Engineer: The target is a PBS lyase HEAT-like repeat protein from Bacillales: MQLRRLAVVYLGDLRTPEAMELLYEVLRDASAAVRRTAGDTLSDIGDPAATGPMIAALSDSSKLVRWRAARFLYEVGTDDALEALRAAVDDPEFEVGLQARMAVERIESGEQAAGTVWQQMAGRERGGNK

The starting nanobody, numbered sequentially rather than by an antibody scheme, is: QVQLVESGGGSVQAGGSLRLSCAASGTTLRTYNVGWFRQAPGKEREGVAALLASRGVTYYADSVKGRFTVSLDNAKNTVYLQMNSLKPEDTALYYCAAWDPFSRIGLGLDDYSYWGQGTQVTVSA

Computed backbone of the complex, before any changes:
């Protein structure tokens, strides 16, 4: 398990098409910890090509995987994620449902993903002091 | 420096009401997402309610929908949690938290920007 999680992080560093395909497959690993690491890695990459796999991850048995999927879609999702996100608003875990609600609000408002803008402007917003 | 201070906790009988307050200093809460969380002894902290900065959208845990209402008083820079029809299951230490909607999301699974120290709510049968 820990070795597979390290392999997932390595795939994220490579970002080759082959590595990305493996990351999508790892979102179906038997271990919730491995699936979470894959979701974290895909969210850090931020490539919209992962939208389909992350929509599917909204139904994962692990709340951490579901939360990461909703966060990813908050950052890079478009109208094609709305149906799945609206269903995820009713998630039994408060944090997952809230993250899905935030994603719906961002997509419906037409506003650019806050995470993308934040990443480009992190130096101004990070410390809350400039 | 941002500080959040909760108040309004206490003991009530089932069916009663309480209004919690979360007063902020060092920032204007209007620009933050603000949430209420609770933790009963021996249990994990759980989310209760949130008020999103954009458009004032509210979100509630299923266990409190229809009974609790979150609101913001901009003039007092204070978020409220009106708790009606209280049940013994609502007994917990209640916290408020705030996070910048643009810098990070910070709910339960990630670090929140700011937390209060908590106020105790006890509901007897």
């Amino acid at each position: 398990m820990q070795l597979r999680r390290l392999a997932v992080v390595y795939l994220g560093d490579l970002r080759t098409p082959e590595a990305m395909e493996l990351l999508y497959e790892v979102l179906r690993d038997a271990s919730a910890a491995v699936r979470r690491t894959a979701g974290d890695t895909l969210s850090d990459i931020g490539d919209p090509a992962a939208t389909g796999p992350m929509i599917a991850a909204l139904s994962d048995s692990s709340k951490l995987v579901r939360w990461r999927a909703a966060r990813f879609l908050y950052e890079v999702g478009t109208d094609d994620a709305l149906e799945a996100l609206r269903a995820a608003v009713d998630d039994p875990e408060f944090e997952v449902g809230l993250q899905a609600r935030m994603a719906v609000e961002r997509i419906e408002s037409g506003e650019q993903a806050a995470g993308t803008v934040w990443q480009q402007m992190a130096g101004r917003e990070r410390g809350g002091n400039k | 420096q941002v500080q959040l201070v909760e108040s309004g906790g206490g003991s009530v009988q089932a069916g009663g009401s309480l209004r919690l307050s979360c007063a902020a200093s060092g920032t204007t809460l209007r620009t933050y997402n603000v949430g209420w969380f609770r933790q009963a002894p021996g249990k994990e902290r759980e989310g209760v309610a949130a008020l999103l900065a954009s458009r004032g959208v509210t979100y509630y845990a299923d266990s409190v929908k229809g009974r609790f209402t979150v609101s913001l008083d901009n003039a007092k820079n204070t978020v409220y949690l009106q708790m009606n029809s209280l049940k013994p299951e609502d007994t917990a230490l209640y916290y408020c938290a705030a996070w910048d909607p643009f810098s990070r999301i910070g709910l339960g699974l990630d670090d929140y920007s700011y937390w209060g120290q908590g106020t105790q709510v006890t509901v007897s049968a």

Analyst: Every structure here is predicted, and every change in binding is a model's assessment of those structures, not a measurement.

Engineer: The first step swaps binder Y to E at position 59, F to G at 102, G to D at 108 and L to I at 109. How does it fare?

Analyst: It underperforms the starting design in silico. Binder Y59, in CDR2, hydrogen-bonds to the backbone of target V89 and lies against target F94, G97, L98 and R101. Glutamate probably suits that largely nonpolar patch poorly, but the variant has no reliable pose, and any of the swaps could contribute.

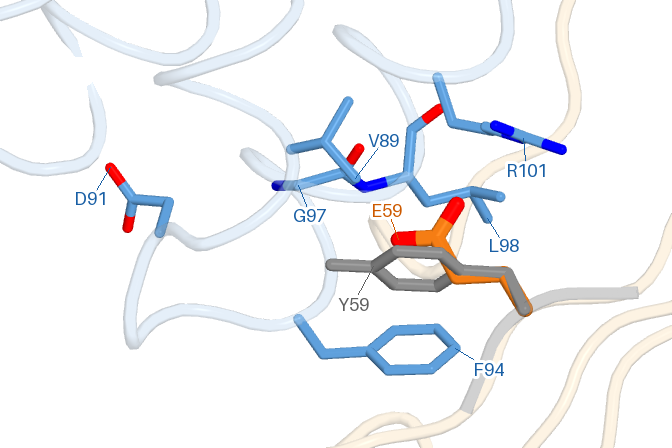
Y to E at binder position 59, overlaid on the earlier pose near target V89, F94 and L98, with the old side chain gray, the new one orange and target residues blue. Each close-up shows one of several predicted models, with close polar atoms joined by dashes; some don't hold up in repeat predictions, and the text doesn't count them.

Engineer: What about L to S at position 52, S to D at 54 and L to G at 109?

Analyst: That ranks lower than the start. Binder L52 rests on target M102 and binder L109 on target W67 and E95, while binder S54 has no steady partner. Removing the leucines may cost nonpolar contact, though the new arrangement is too uncertain to tell.

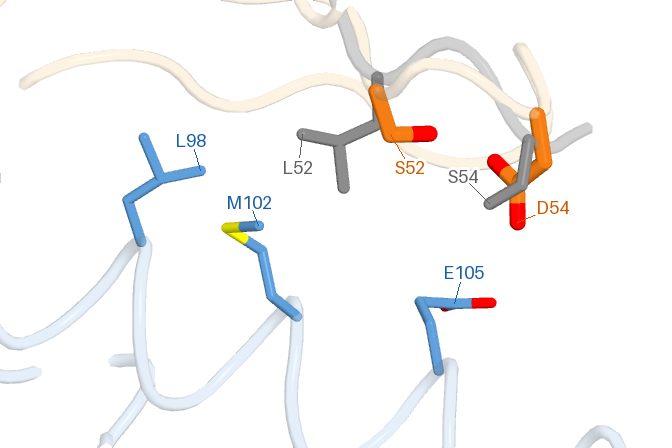
S to D at binder position 54 and L to S at 52, overlaid on the earlier pose near target L98, M102 and E105.

Engineer: Next come A to R at position 50, F to H at 102, R to N at 104 and L to V at 109.

Analyst: The set underperforms in silico, so the start remains the best design so far. Binder A50 sits against target L98, and binder F102 against target A114. A long, charged arginine may fit badly beside that leucine, but no dependable pose confirms it.

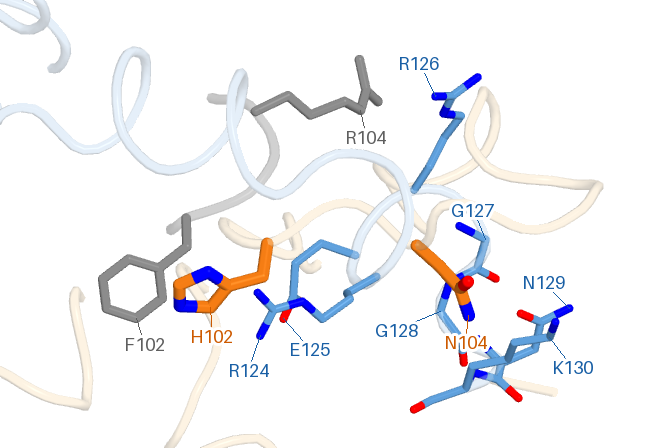
R to N at binder position 104 and F to H at 102, overlaid on the earlier pose with target R124 through K130.

Engineer: And G to I at position 106 alone?

Analyst: It ranks lower than the start. Binder G106, in CDR3, has no steady target contact, and the variant cannot be placed confidently, so contacts don't explain the result. Glycine's flexibility may matter in this version of the loop.

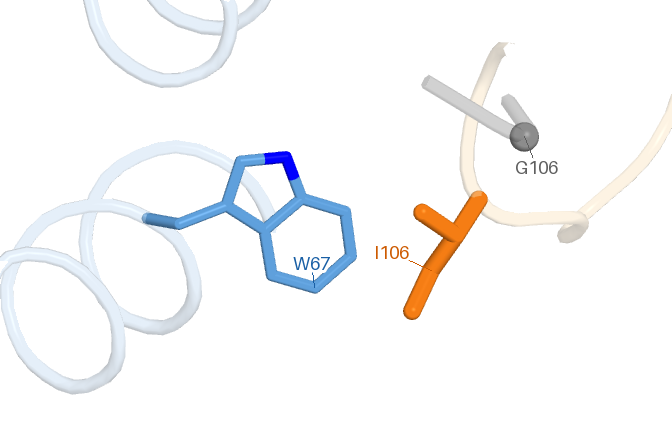
G to I at binder position 106, overlaid on the earlier pose near target W67.

Engineer: What happens with S to N at position 54, V to I at 57 and I to V at 105?

Analyst: This outperforms the start in silico, and all three swaps carry forward. Binder I57 meets target R101 and E105 as valine did, perhaps covering their side-chain carbons more fully. Binder N54 has no steady partner, binder 105 now grazes target W67 instead of R71, and binder L107 gains contact with target E95. No single swap can take the credit.

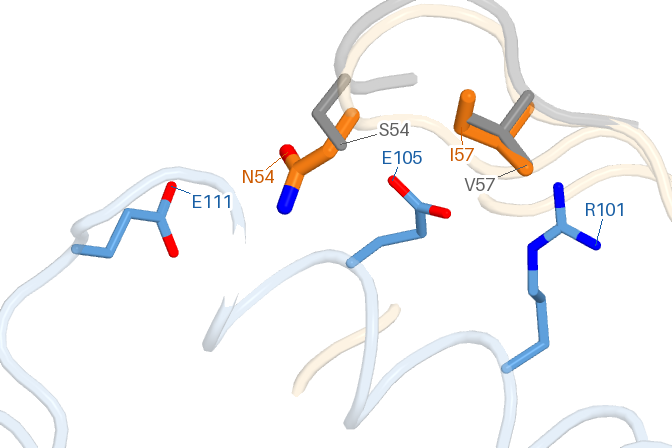
V to I at binder position 57 and S to N at 54, with target R101, E105 and E111.

Engineer: From there, how about L to F at position 52, Y to W at 59 and S to D at 103?

Analyst: That ranks far lower than the best design so far. Binder L52 fits against target L98 and M102, and the backbone of binder S103 hydrogen-bonds to target R71. Larger side chains may crowd the target helix, and tryptophan lacks the hydroxyl of binder Y59. Without a trustworthy pose, these remain inferences.

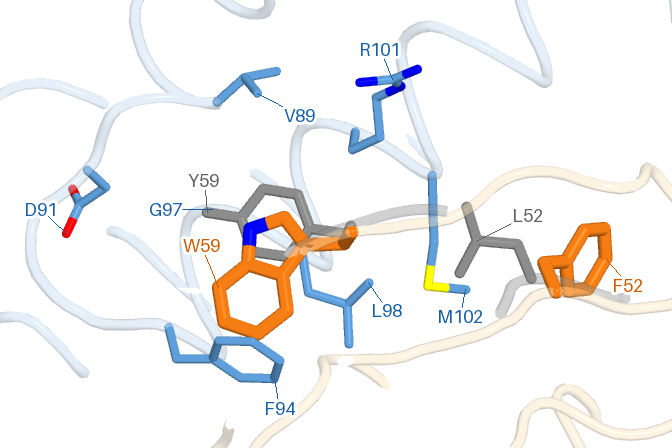
Y to W at binder position 59 and L to F at 52, overlaid on the earlier pose near target V89, F94, L98 and M102.

Engineer: What does A to M at position 50 do by itself?

Analyst: It underperforms by a wide margin in silico. Binder A50 touches target L98 with just a methyl group. The variant has no reliable pose, but since methionine is also nonpolar, limited room is a plausible cause. That would fit the earlier arginine too.

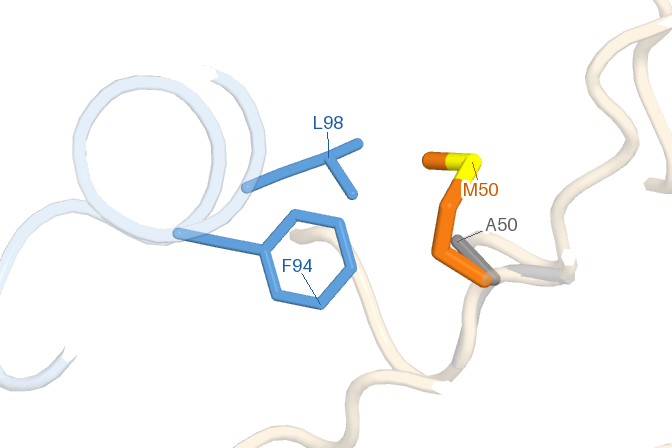
A to M at binder position 50, overlaid on the earlier pose near target F94 and L98.

Engineer: Now take Y to T at position 59, L to Y at 107 and G to K at 108.

Analyst: The result ranks far lower. Binder L107 nestles among target K63, L64, W67 and E95, and binder G108 brushes that same glutamate. These swaps could disturb both this patch and the one under binder Y59, although the new contacts cannot be established.

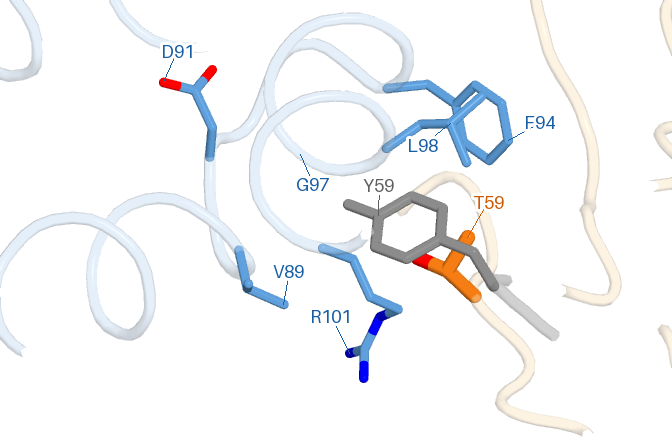
Y to T at binder position 59, with target V89, F94, L98 and R101.

Engineer: How does F to G at position 102 fare alone?

Analyst: It outperforms the best design so far in silico and is kept. In this background, binder 102 hydrogen-bonds to target R71 through its backbone both before and after, so that contact doesn't explain the gain. Glycine may let the loop settle more comfortably. This swap was also in the first step, showing how a losing group can hide a useful change.

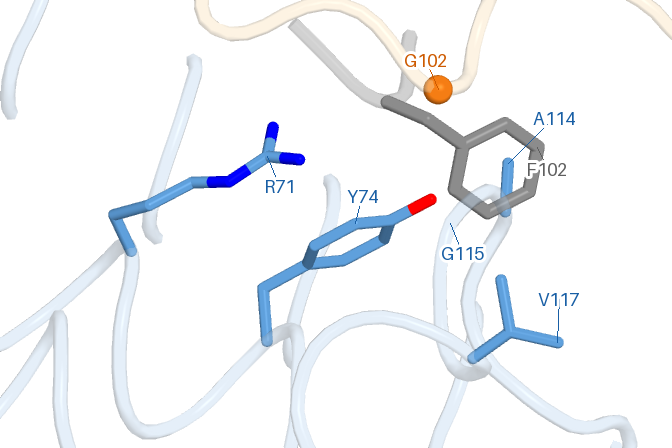
F to G at binder position 102, with target R71, Y74 and A114.

Engineer: What of L to V at position 52, R to K at 55 and Y to S at 59?

Analyst: Together they rank far lower. Binder V52 keeps target M102 but loses L98, and the salt bridge from binder 55 moves from target E105 to E111. Binder S59 loses the bond to target V89 and only skims F94, L98 and R101. The shorter side chains probably leave the target helix poorly covered.

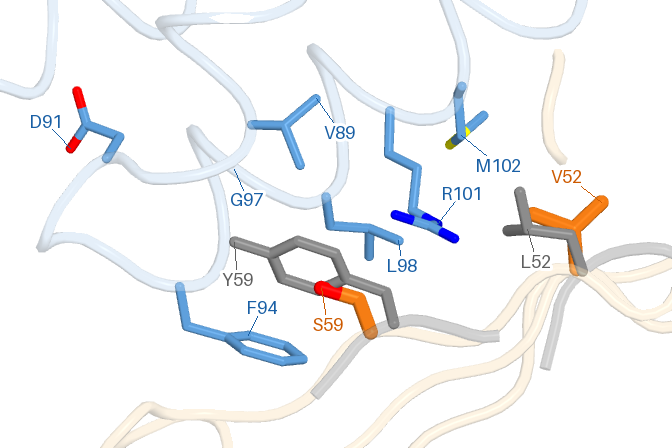
Y to S at binder position 59 and L to V at 52, with target V89, F94, L98, R101 and M102.

Engineer: And Y to M at position 59, with nothing else?

Analyst: In silico, it underperforms heavily. Binder M59 still reaches target F94, G97, L98 and R101, but loses both the contact and the hydrogen bond with V89. Farther away, binder G102 and S103 lose their backbone bonds to target R71. Nonpolar bulk alone seems insufficient here, as tyrosine supplies both a rigid ring and a polar tip.

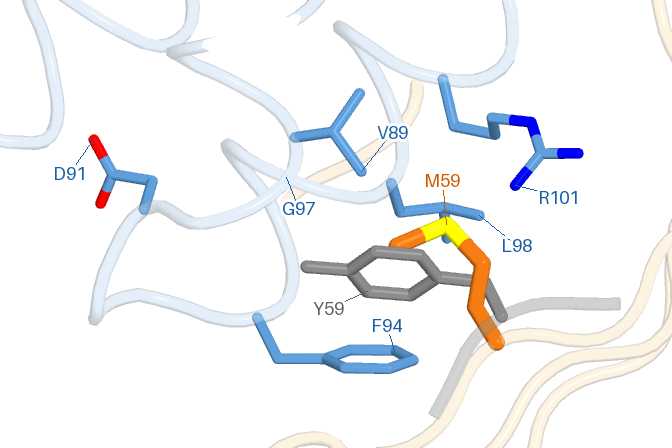
Y to M at binder position 59, with target V89, F94, G97, L98 and R101.

Engineer: What follows from L to E at position 52?

Analyst: It ranks far lower. Binder L52 covers target L98 and M102, where a carboxylate would give up water without gaining a polar partner. Repulsion from target E105 is also possible, but there is no dependable pose to check either idea.

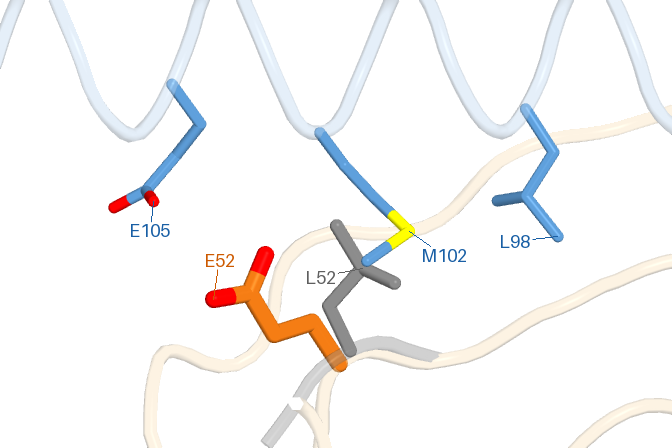
L to E at binder position 52, overlaid on the earlier pose near target L98, M102 and E105.

Engineer: How about R to W at position 104?

Analyst: This swap underperforms in silico. Binder R104 hydrogen-bonds to target S43 and forms salt bridges with D44 and E75, despite the target's positive R68 and R71 nearby. Tryptophan trades that network for contact with target R71 and Y74, while binder G102 and S103 lose their bonds to target R71. The polar links appear to be worth more than the ring.

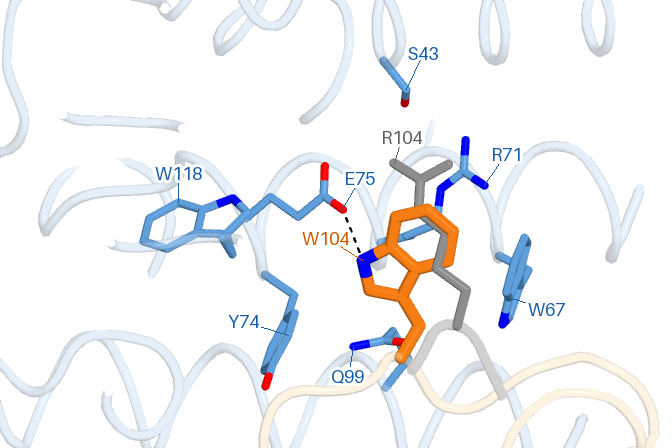
R to W at binder position 104, with target S43, R71, Y74 and E75.

Engineer: Next are N to D at position 54, G to F at 102, G to K at 106 and L to I at 107.

Analyst: They rank lower than the best design so far. Binder K106 reaches target L64 and E95 but brings its positive charge near target K63. Binder I107 keeps target E95 and gains L98, giving up K63, L64 and W67. The restored binder F102 lacks the backbone bond to target R71 and reverses an earlier gain, so several causes are plausible.

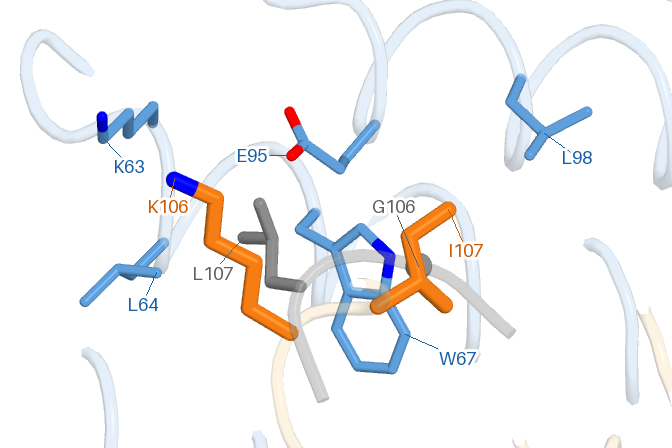
L to I at binder position 107 and G to K at 106, with target K63, L64, W67, E95 and L98.

Engineer: What about G to I at position 106, L to I at 107, L to G at 109 and Y to D at 112?

Analyst: That combination ranks higher and becomes the best design so far. Binder I106 lies against target L64, W67 and E95, which glycine hardly reached, while binder I107 retains only target E95. Binder 109 and 112 have no steady contacts before or after. Position 106 seems to take over much of the role of 107. Since isoleucine at 106 ranked lower alone in the starting design, its value probably depends on the surrounding loop.

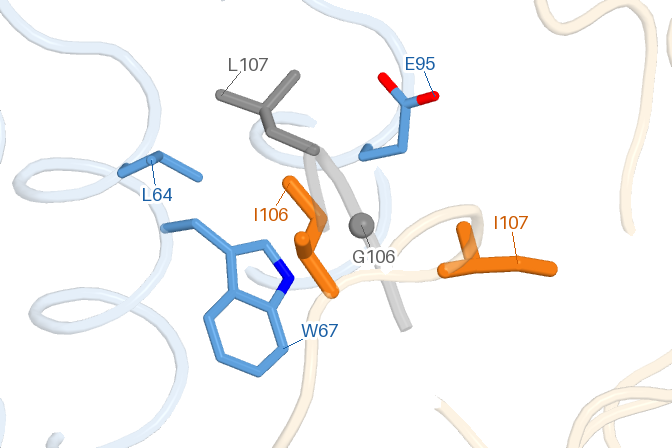
L to I at binder position 107 and G to I at 106, with the old binder overlaid on the new pose near target L64, W67 and E95.

Engineer: And L to Y at position 52, I to A at 57, Y to L at 59 and W to Y at 99?

Analyst: It underperforms sharply in silico. Binder L52, Y59 and W99 all touch target L98, while binder I57 meets target R101 and E105. Reshaping them together probably spoils the fit along that helix, though no reliable pose emerges.

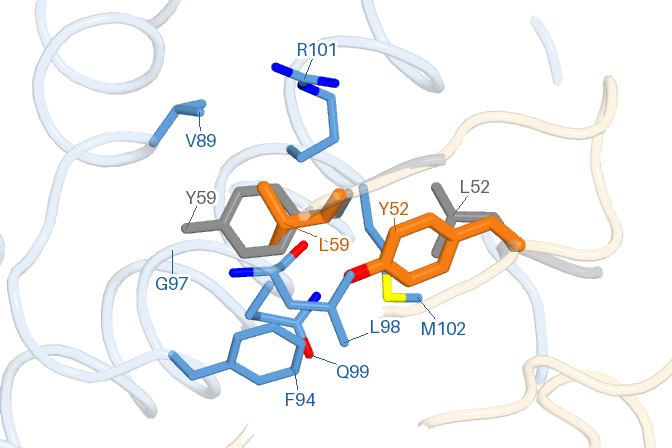
Y to L at binder position 59 and L to Y at 52, overlaid on the earlier pose near target V89, F94, L98 and M102.

Engineer: Which design is best overall?

Analyst: The one carrying binder N54, I57, G102, V105, I106, I107, G109 and D112. It ranks far higher than the start, with moderate confidence in its predicted interface. Its sequence is: QVQLVESGGGSVQAGGSLRLSCAASGTTLRTYNVGWFRQAPGKEREGVAALLANRGITYYADSVKGRFTVSLDNAKNTVYLQMNSLKPEDTALYYCAAWDPGSRVIIGGDDDSYWGQGTQVTVSA

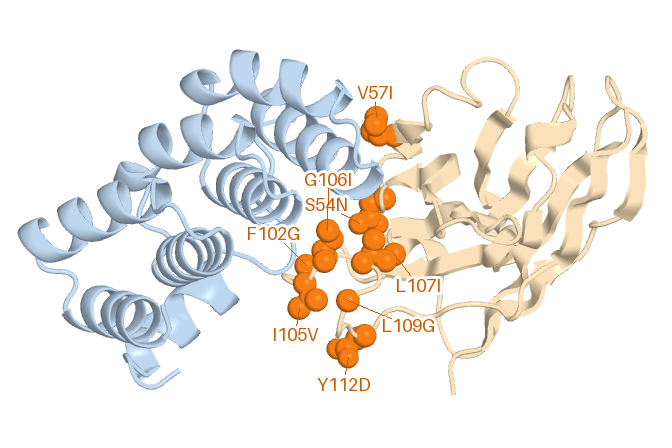
The final complex, with the target pale blue, the binder pale orange and side chains that differ from the start as orange spheres.

Engineer: What does this target want from a binder?

Analyst: The predictions favor a close, mostly nonpolar fit over target F94, L98 and M102. That means a small alanine at binder 50 and leucine at 52, supported by the binder's aromatic F37 and W99 and branched I57. At binder 59 they favor tyrosine, which covers the helix and bonds to the backbone of target V89. Every variant replacing it ranks lower.

In CDR3, they favor glycine at 102, backbone bonds from 101 through 103 to target R71, and arginine at 104 for target S43, D44 and E75. An aliphatic side chain at binder 106 or 107, depending on the loop, covers target L64 and W67. On the binder, they argue against bulk at 50, negative charge at 52, losing the tyrosine at 59, and trading the salt bridges of 104 for an aromatic ring.